# Mutating a nanobody against a bacterial acyl-CoA thioesterase

The target is a bacterial acyl-CoA thioesterase: MQMEPLRVRVRYAETDQMGVAHHAAYLVWFEAARTEYLRFLGFSYRHLEESGLFLPVVESLCRYRDPVTYDDVLKITARLQELRRVRITLAYRACKEDDSLSAEGYTVHALLNREGKPVSFPADLRAALAAALGSTK

The starting nanobody, numbered sequentially rather than by an antibody scheme: QVQLVESGGGLVQAGGSLRLSCAASGSVSSIKMMGWYRQAPGKERELVAAIFSISGLIYYADSVKGRFTISRDNAKNTVYLQMNSLKPEDTAVYYCAATLLDSFPEYWGQGTQVTVSS

Computed backbone of the complex, before any changes:
């Protein structure tokens, strides 16, 4: 099973004075793709948080390859790149409709409890993540 | 509200096979994961195998890869665990479990004993 890319149409408000999408817009698009990716694995941020688990970003990086402008459509994908005891790394690609790369990057997340302490992934979440990592060979 | 009904445990010689079944009923459309946990005496319960509904991904614990196969019959809302090449170390109570979209495992079967004699 493969997840469909998240399609994003660049909004006018997301562009800067150079007429291209602002660099920070990509991080917002990556977040949207990450949220859908977790739902595809069977988890949502809301459900995790209601159970006392939080998955904040502790590092992010975006590399910009080719700009996009208002009304362009991007296909955003997220995939699990690394699974550790209390951390995960997600990788992202933002591609144009012709599949050329506009940007790519990653985020690192730590799993924390309500007290802000790192905790291990619950068995079902860890199993889903492990299965997802094995399928990206 | 989900109900899980297990069957298929028993006594078997090392090298043998068993097939466990777990039928789910009730609010089955909310199930995001069905799987099998096991607990041997004096040990912590461990996840053995799972099927994730939305992604279709399958998980196996390293200790059972290549020997156990989990499968699902969606028409019957039933998950099976085919256990081949059984070892004495596989002796445990096996529990079917289900996770709903908004919680971690909260529905459990009553457990079925699997005993593998050497």
């Amino acid at each position: 099973m493969q997840m469909e890319p998240l399609r994003v149409r660049v909004r006018y408000a997301e562009t800067d004075q150079m007429g291209v999408a602002h660099h920070a817009a990509y991080l917002v698009w990556f977040e949207a793709a990450r949220t859908e990716y977790l739902r595809f694995l069977g988890f949502s941020y809301r459900h995790l948080e209601e159970s006392g688990l939080f998955l904040p970003v502790v590092e992010s990086l975006c590399r910009y390859r080719d700009p996009v402008t208002y009304d362009d459509v991007l296909k955003i994908t997220a995939r699990l790149q690394e699974l550790r005891r209390v951390r995960i790394t997600l990788a992202y690609r933002a591609c144009k409709e012709d599949d050329s790369l506009s940007a790519e990057g990653y985020t690192v997340h730590a799993l924390l409890n309500r007290e802000g302490k790192p905790v291990s992934f619950p068995a079902d979440l860890r199993a889903a993540l492990a299965a997802a990592l094995g399928s990206t060979k | 509200q989900v109900q899980l009904v297990e069957s298929g445990g028993g006594l078997v010689q090392a090298g043998g096979s068993l097939r466990l079944s777990c039928a789910a009923s009730g609010s089955v459309s909310s199930i995001k994961m069905m799987g099998w946990y096991r607990q041997a005496p004096g040990k912590e319960r461990e996840l053995v195998a799972a099927i994730f509904s939305i992604s279709g991904l399958i998980y196996y614990a390293d200790s059972v890869k290549g020997r156990f196969t989990i499968s699902r019959d969606n028409a019957k809302n039933t998950v099976y665990l085919q256990m081949n090449s059984l070892k004495p170390e596989d002796t445990a109570v096996y529990y079917c479990a289900a996770t709903l979209l908004d919680s971690f495992p909260e529905y459990w079967g009553q457990g079925t004993q699997v005993t593998v004699s050497s």

All structures and binding changes here come from a computational model of the interface, not from measurements.

## CDR2 and the target's helices

In simulations of the complex, the F52Y variant is predicted to bind far less favorably than the starting design, our initial template. The binder's CDR2 residue F52 rests on target A127 and A128, and with tyrosine the model cannot place the binder reliably. The added hydroxyl may be too bulky or polar for this surface of methyl groups.

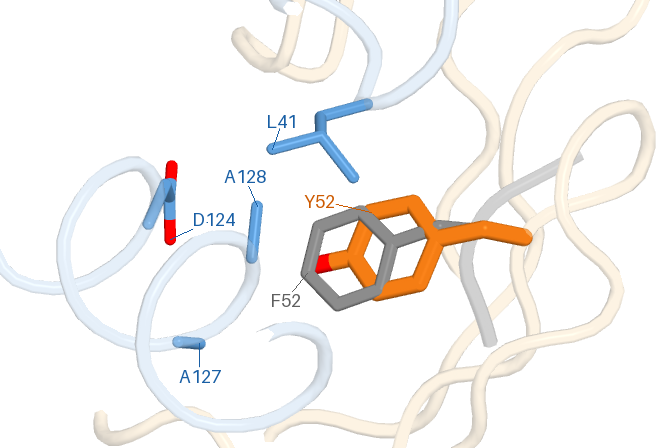
F52Y near target D124, A127 and A128, with the old side chain gray, the new one orange and target residues blue. Dashes in these pictures mark polar contacts in a single prediction; some don't hold up in repeat predictions, and the text doesn't count them.

Now, when it comes to S55A, predicted binding gets much worse, with no dependable pose. Binder S55 lies against target F40, and their backbones share a hydrogen bond. Alanine could make that bond too, so the contacts don't explain the loss. Perhaps serine's hydroxyl helps shape the loop.

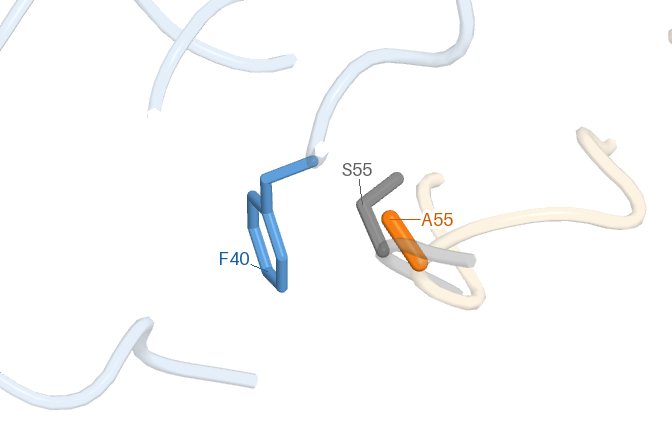
S55A beside target F40.

Here is the call for F52L+P105Y: modelled binding is down. Leucine removes the ring over target A127 and A128, while tyrosine replaces a rigid CDR3 proline sitting against target D124. The resulting pose is uncertain, and either mutation could be responsible.

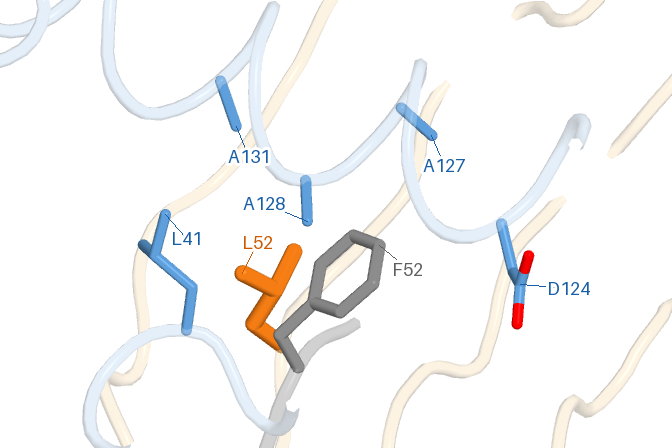
F52L near target L41, D124, A127 and A128.

F52N+D102G is predicted to make the nanobody bind far worse, again without a clear pose. Asparagine puts a small polar group on the alanines that F52 covered, whereas binder D102 only grazes target H47. Given F52Y, I suspect position 52, though this pair cannot prove it.

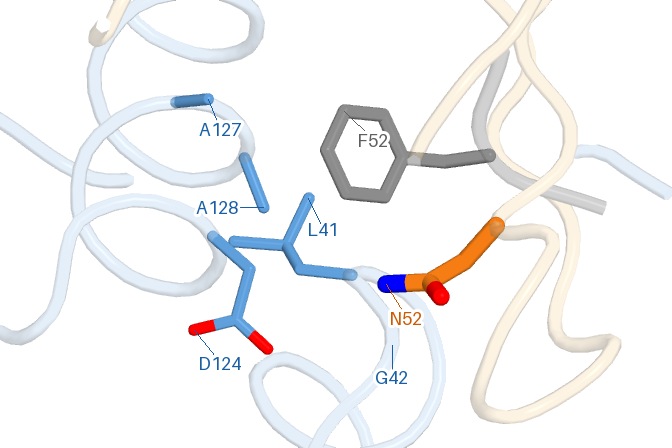
F52N near target L41, D124, A127 and A128.

Carrying L57Y+Y59M, the binder is heavily impaired in computed binding. In the template, L57 covers target A131 and A132, and Y59 covers A127 and A130. Alanines leave a helix face fairly flat, so reshaping both side chains may spoil a close fit. No convincing arrangement emerges.

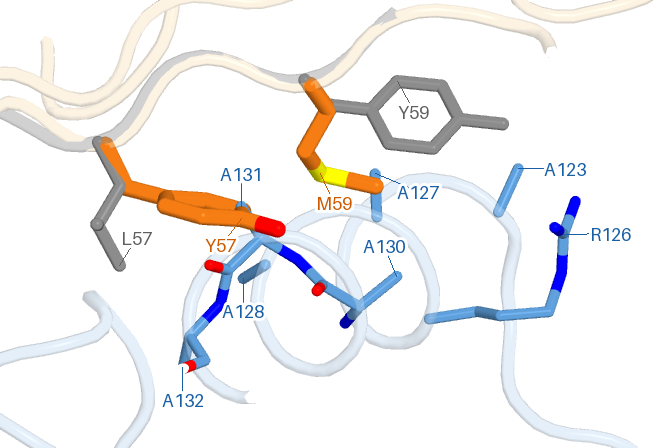
L57Y+Y59M laid onto the template's pose, by target A127, A130, A131 and A132.

In simulations, Y59L+F104V is expected to bind much less favorably than the template and finds no reliable position. Two rings go at once: Y59 from the target's alanines, and CDR3's F104 from target L48, P122 and D124. The smaller replacements plausibly cover too little surface.

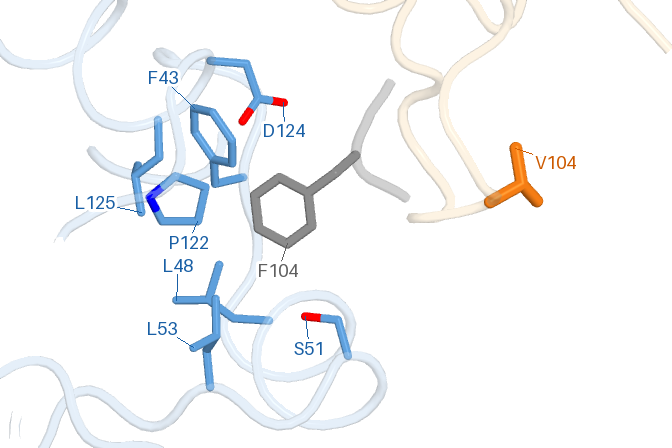
F104V laid onto the template's pose, near target L48, P122 and D124.

## The loops around target G42, F43 and H47, and the CDR2 face

As for S30R+D102G, predicted binding gets better, and this variant becomes the template. Neither serine nor arginine at CDR1 position 30 holds a steady target contact. G102 brushes target F43 where aspartate brushed H47, and neighboring binder L101 now nestles against H47. Glycine may let CDR3 settle closer, but the two mutations cannot be separated. D102G is evidently tolerable here, which adds to the suspicion on F52N.

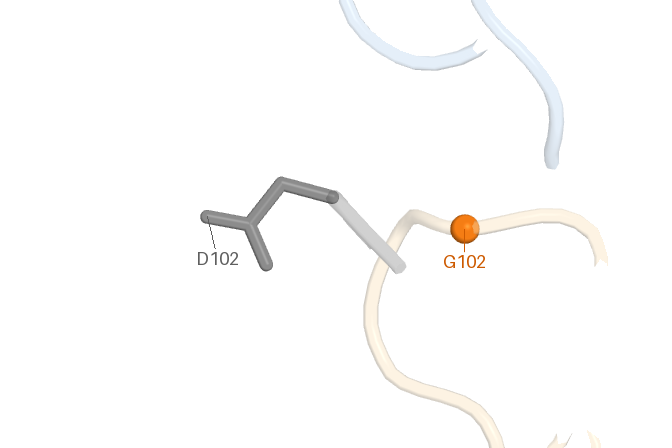
D102G with the old binder laid onto the new pose, and no target residue close enough to draw.

The call for Y59I+L101F: computed binding is sharply down, and the pose is unresolved. Isoleucine removes the flat ring from target A127 and A130, and phenylalanine enlarges the side chain against target H47. Both are hydrophobic, so shape is the likelier problem.

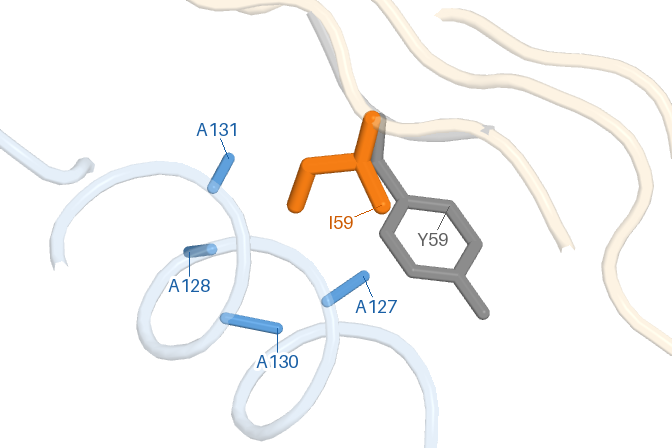
Y59I laid onto the template's pose, by target A127 and A130.

L57N+L101P is predicted to make the nanobody bind far worse, and the model settles on no particular pose. Asparagine brings a polar amide to target A131 and A132. Proline shortens the side chain at target H47 and restricts the CDR3 backbone. Either could be costly.

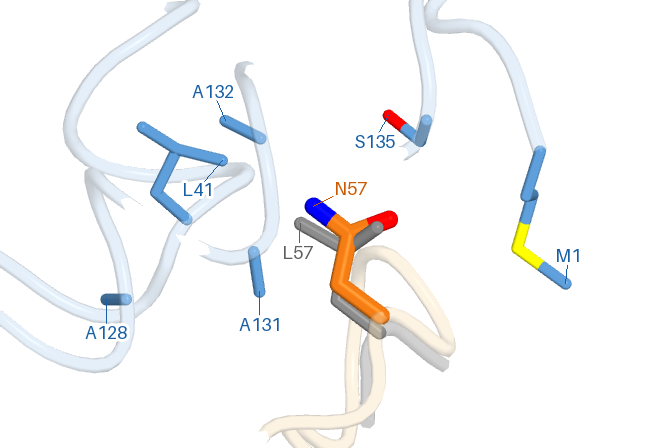
L57N near target M1, A131 and A132.

With G56Q+Y59M, the binder's predicted binding is badly impaired relative to the template, and its placement is doubtful. G56 hardly reaches target M1, but glycine can allow turns that other residues strain to make. Methionine, meanwhile, trades the ring on target A127 and A130 for a flexible chain.

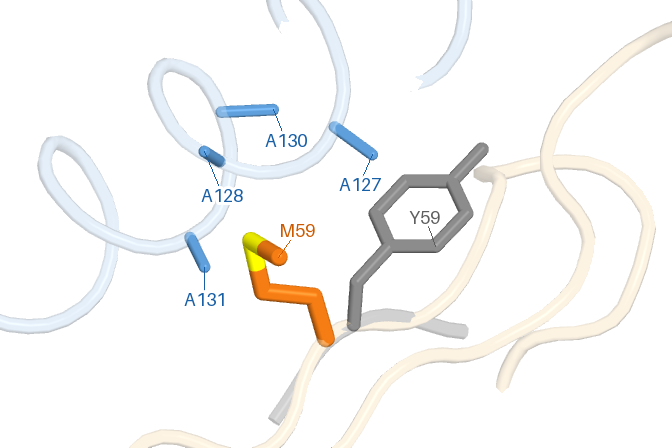
Y59M by target A127, A128, A130 and A131.

In simulations, K32P+L101E is computed to bind far less favorably, with no trustworthy pose. Binder K32 only skims target G42, though proline could distort CDR1. Glutamate puts a charge where leucine lay on target H47, and a nearby histidine does not guarantee a salt bridge.

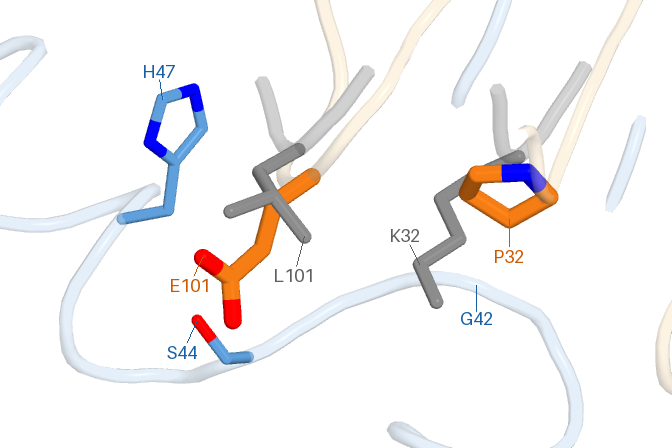
K32P+L101E near target G42, S44 and H47.

When it comes to Y59F+T99S, expected binding gets much worse and the pose is lost. Both mutations look mild: position 59 keeps the ring that lay on target A127 and A130, and T99, which just grazes target D124, loses a methyl. The contacts don't account for so large a drop.

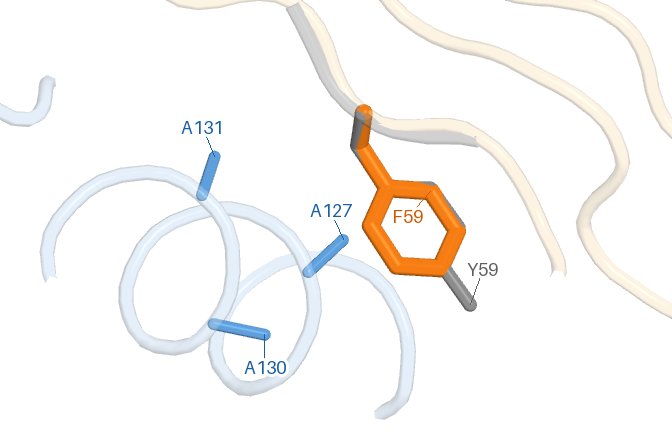
Y59F by target A127, A130 and A131.

For S55N+F104L, the call is that modelled binding is far down, with no firm placement. Asparagine enlarges the serine at target F40, and leucine removes the ring lying on target P122. Aromatic rings pair well with proline, but S55A already suggests that position 55 alone could explain this.

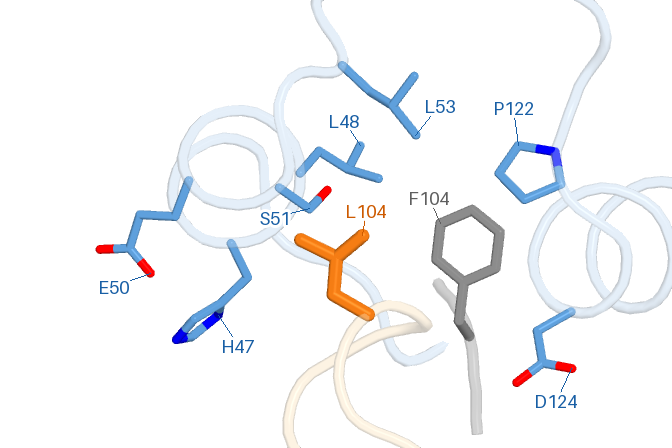
F104L laid onto the template's pose, near target L48, L53 and P122.

L101T+G102T is predicted to make binding much worse and leaves the pose in doubt. Threonine offers target H47 less hydrophobic surface than leucine does. At 102, near target F43, it also takes away glycine's flexibility, so two adjacent branched residues may reshape CDR3.

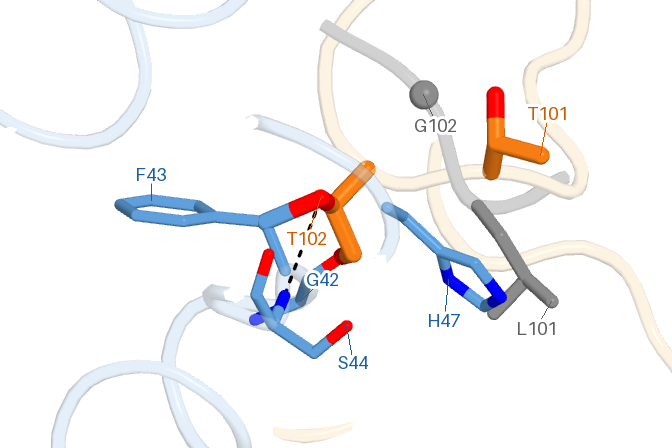
L101T+G102T near target G42, F43 and H47.

## Target F43, L48 and D124

Carrying K32T+M33H, the binder is greatly improved in predicted binding, and this becomes the template. T32 sits against target G42, which lysine only skimmed. M33 had only a marginal contact with target D124 in the previous template, whereas H33 hydrogen-bonds to it and lies against both it and F43. Binder S103 also gains contact with target L48. Histidine seems well suited, offering a donor to the carboxylate and a ring to the phenylalanine, but the credit belongs to the pair.

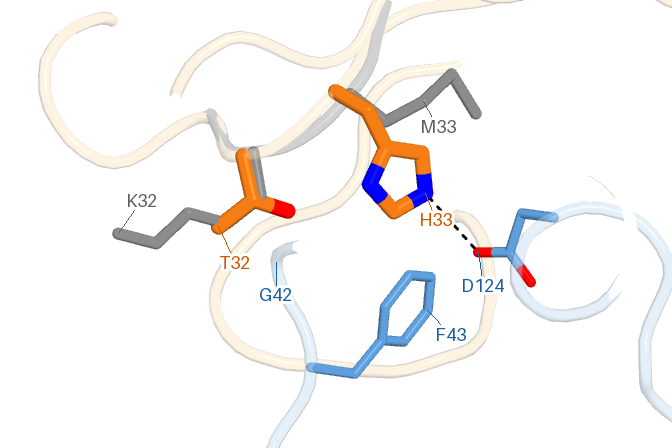
K32T+M33H by target G42, F43 and D124.

In simulations, S103I is predicted to bind more favorably than the template and is kept. Serine touched target F43 and L48, and isoleucine keeps both while reaching S51 and L53, probably filling this largely hydrophobic patch better. The surroundings shift too. Binder F104 gives up S51 and L53, and framework L47 leaves target A123. Framework Y37 gains packing and a hydrogen bond with target D124, which binder P105 now also contacts.

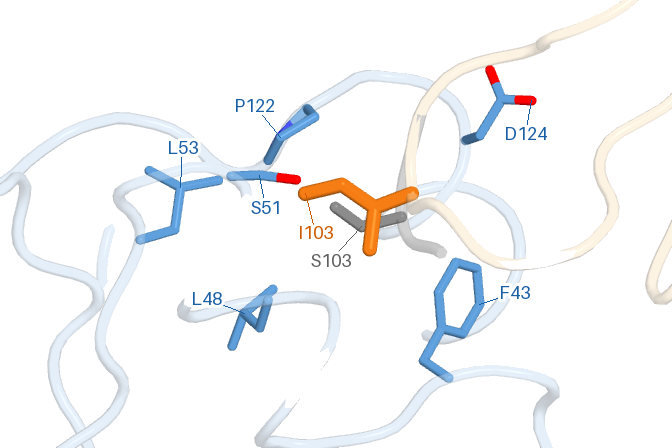
S103I among target F43, L48, S51 and L53.

## What this target wants from a binder

The best design carries S30R+K32T+M33H+D102G+S103I. It is predicted to bind far better than the start, with a confidently modelled interface.

Its sequence: QVQLVESGGGLVQAGGSLRLSCAASGSVSRITHMGWYRQAPGKERELVAAIFSISGLIYYADSVKGRFTISRDNAKNTVYLQMNSLKPEDTAVYYCAATLLGIFPEYWGQGTQVTVSS

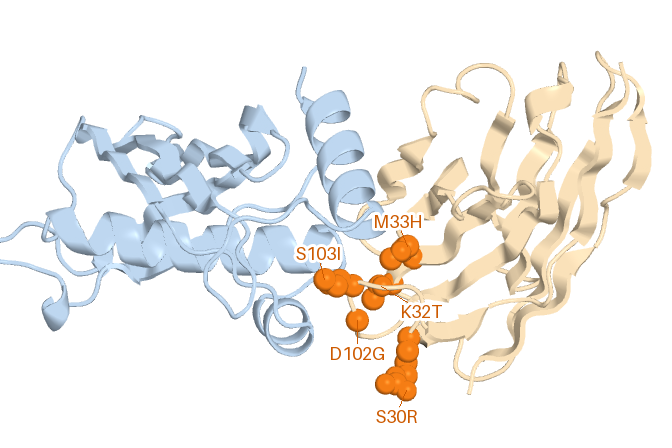
The final complex, with the target pale blue, the binder pale orange and side chains that differ from the start as orange spheres.

The predictions favor close hydrophobic cover for the target's alanine-rich helix: binder F52 on A127 and A128 (also reaching F43), L57 on A131 and A132, and Y59 on A127 and A130. Binder I54 and S55 rest on target F40. Keep phenylalanine at 52 and serine at 55, where even conservative single mutations cost heavily in the model.

In CDR3, they favor a branched hydrophobe at 103 for target F43, L48 and L53, with F104 on P122. L101 lies against target H47 and hydrogen-bonds to it through its backbone, next to a flexible G102. The polar anchor is target D124, which takes hydrogen bonds from binder H33 and Y37, with P105 alongside. H33 is supported only together with T32, and G102 only with R30.

Avoid trading the aromatic rings for smaller side chains, or putting polar residues in place of the leucines. Every variant altering L57, Y59, L101 or F104 is predicted to bind far worse, but each carries a second mutation, so the case for any one of those positions is less certain.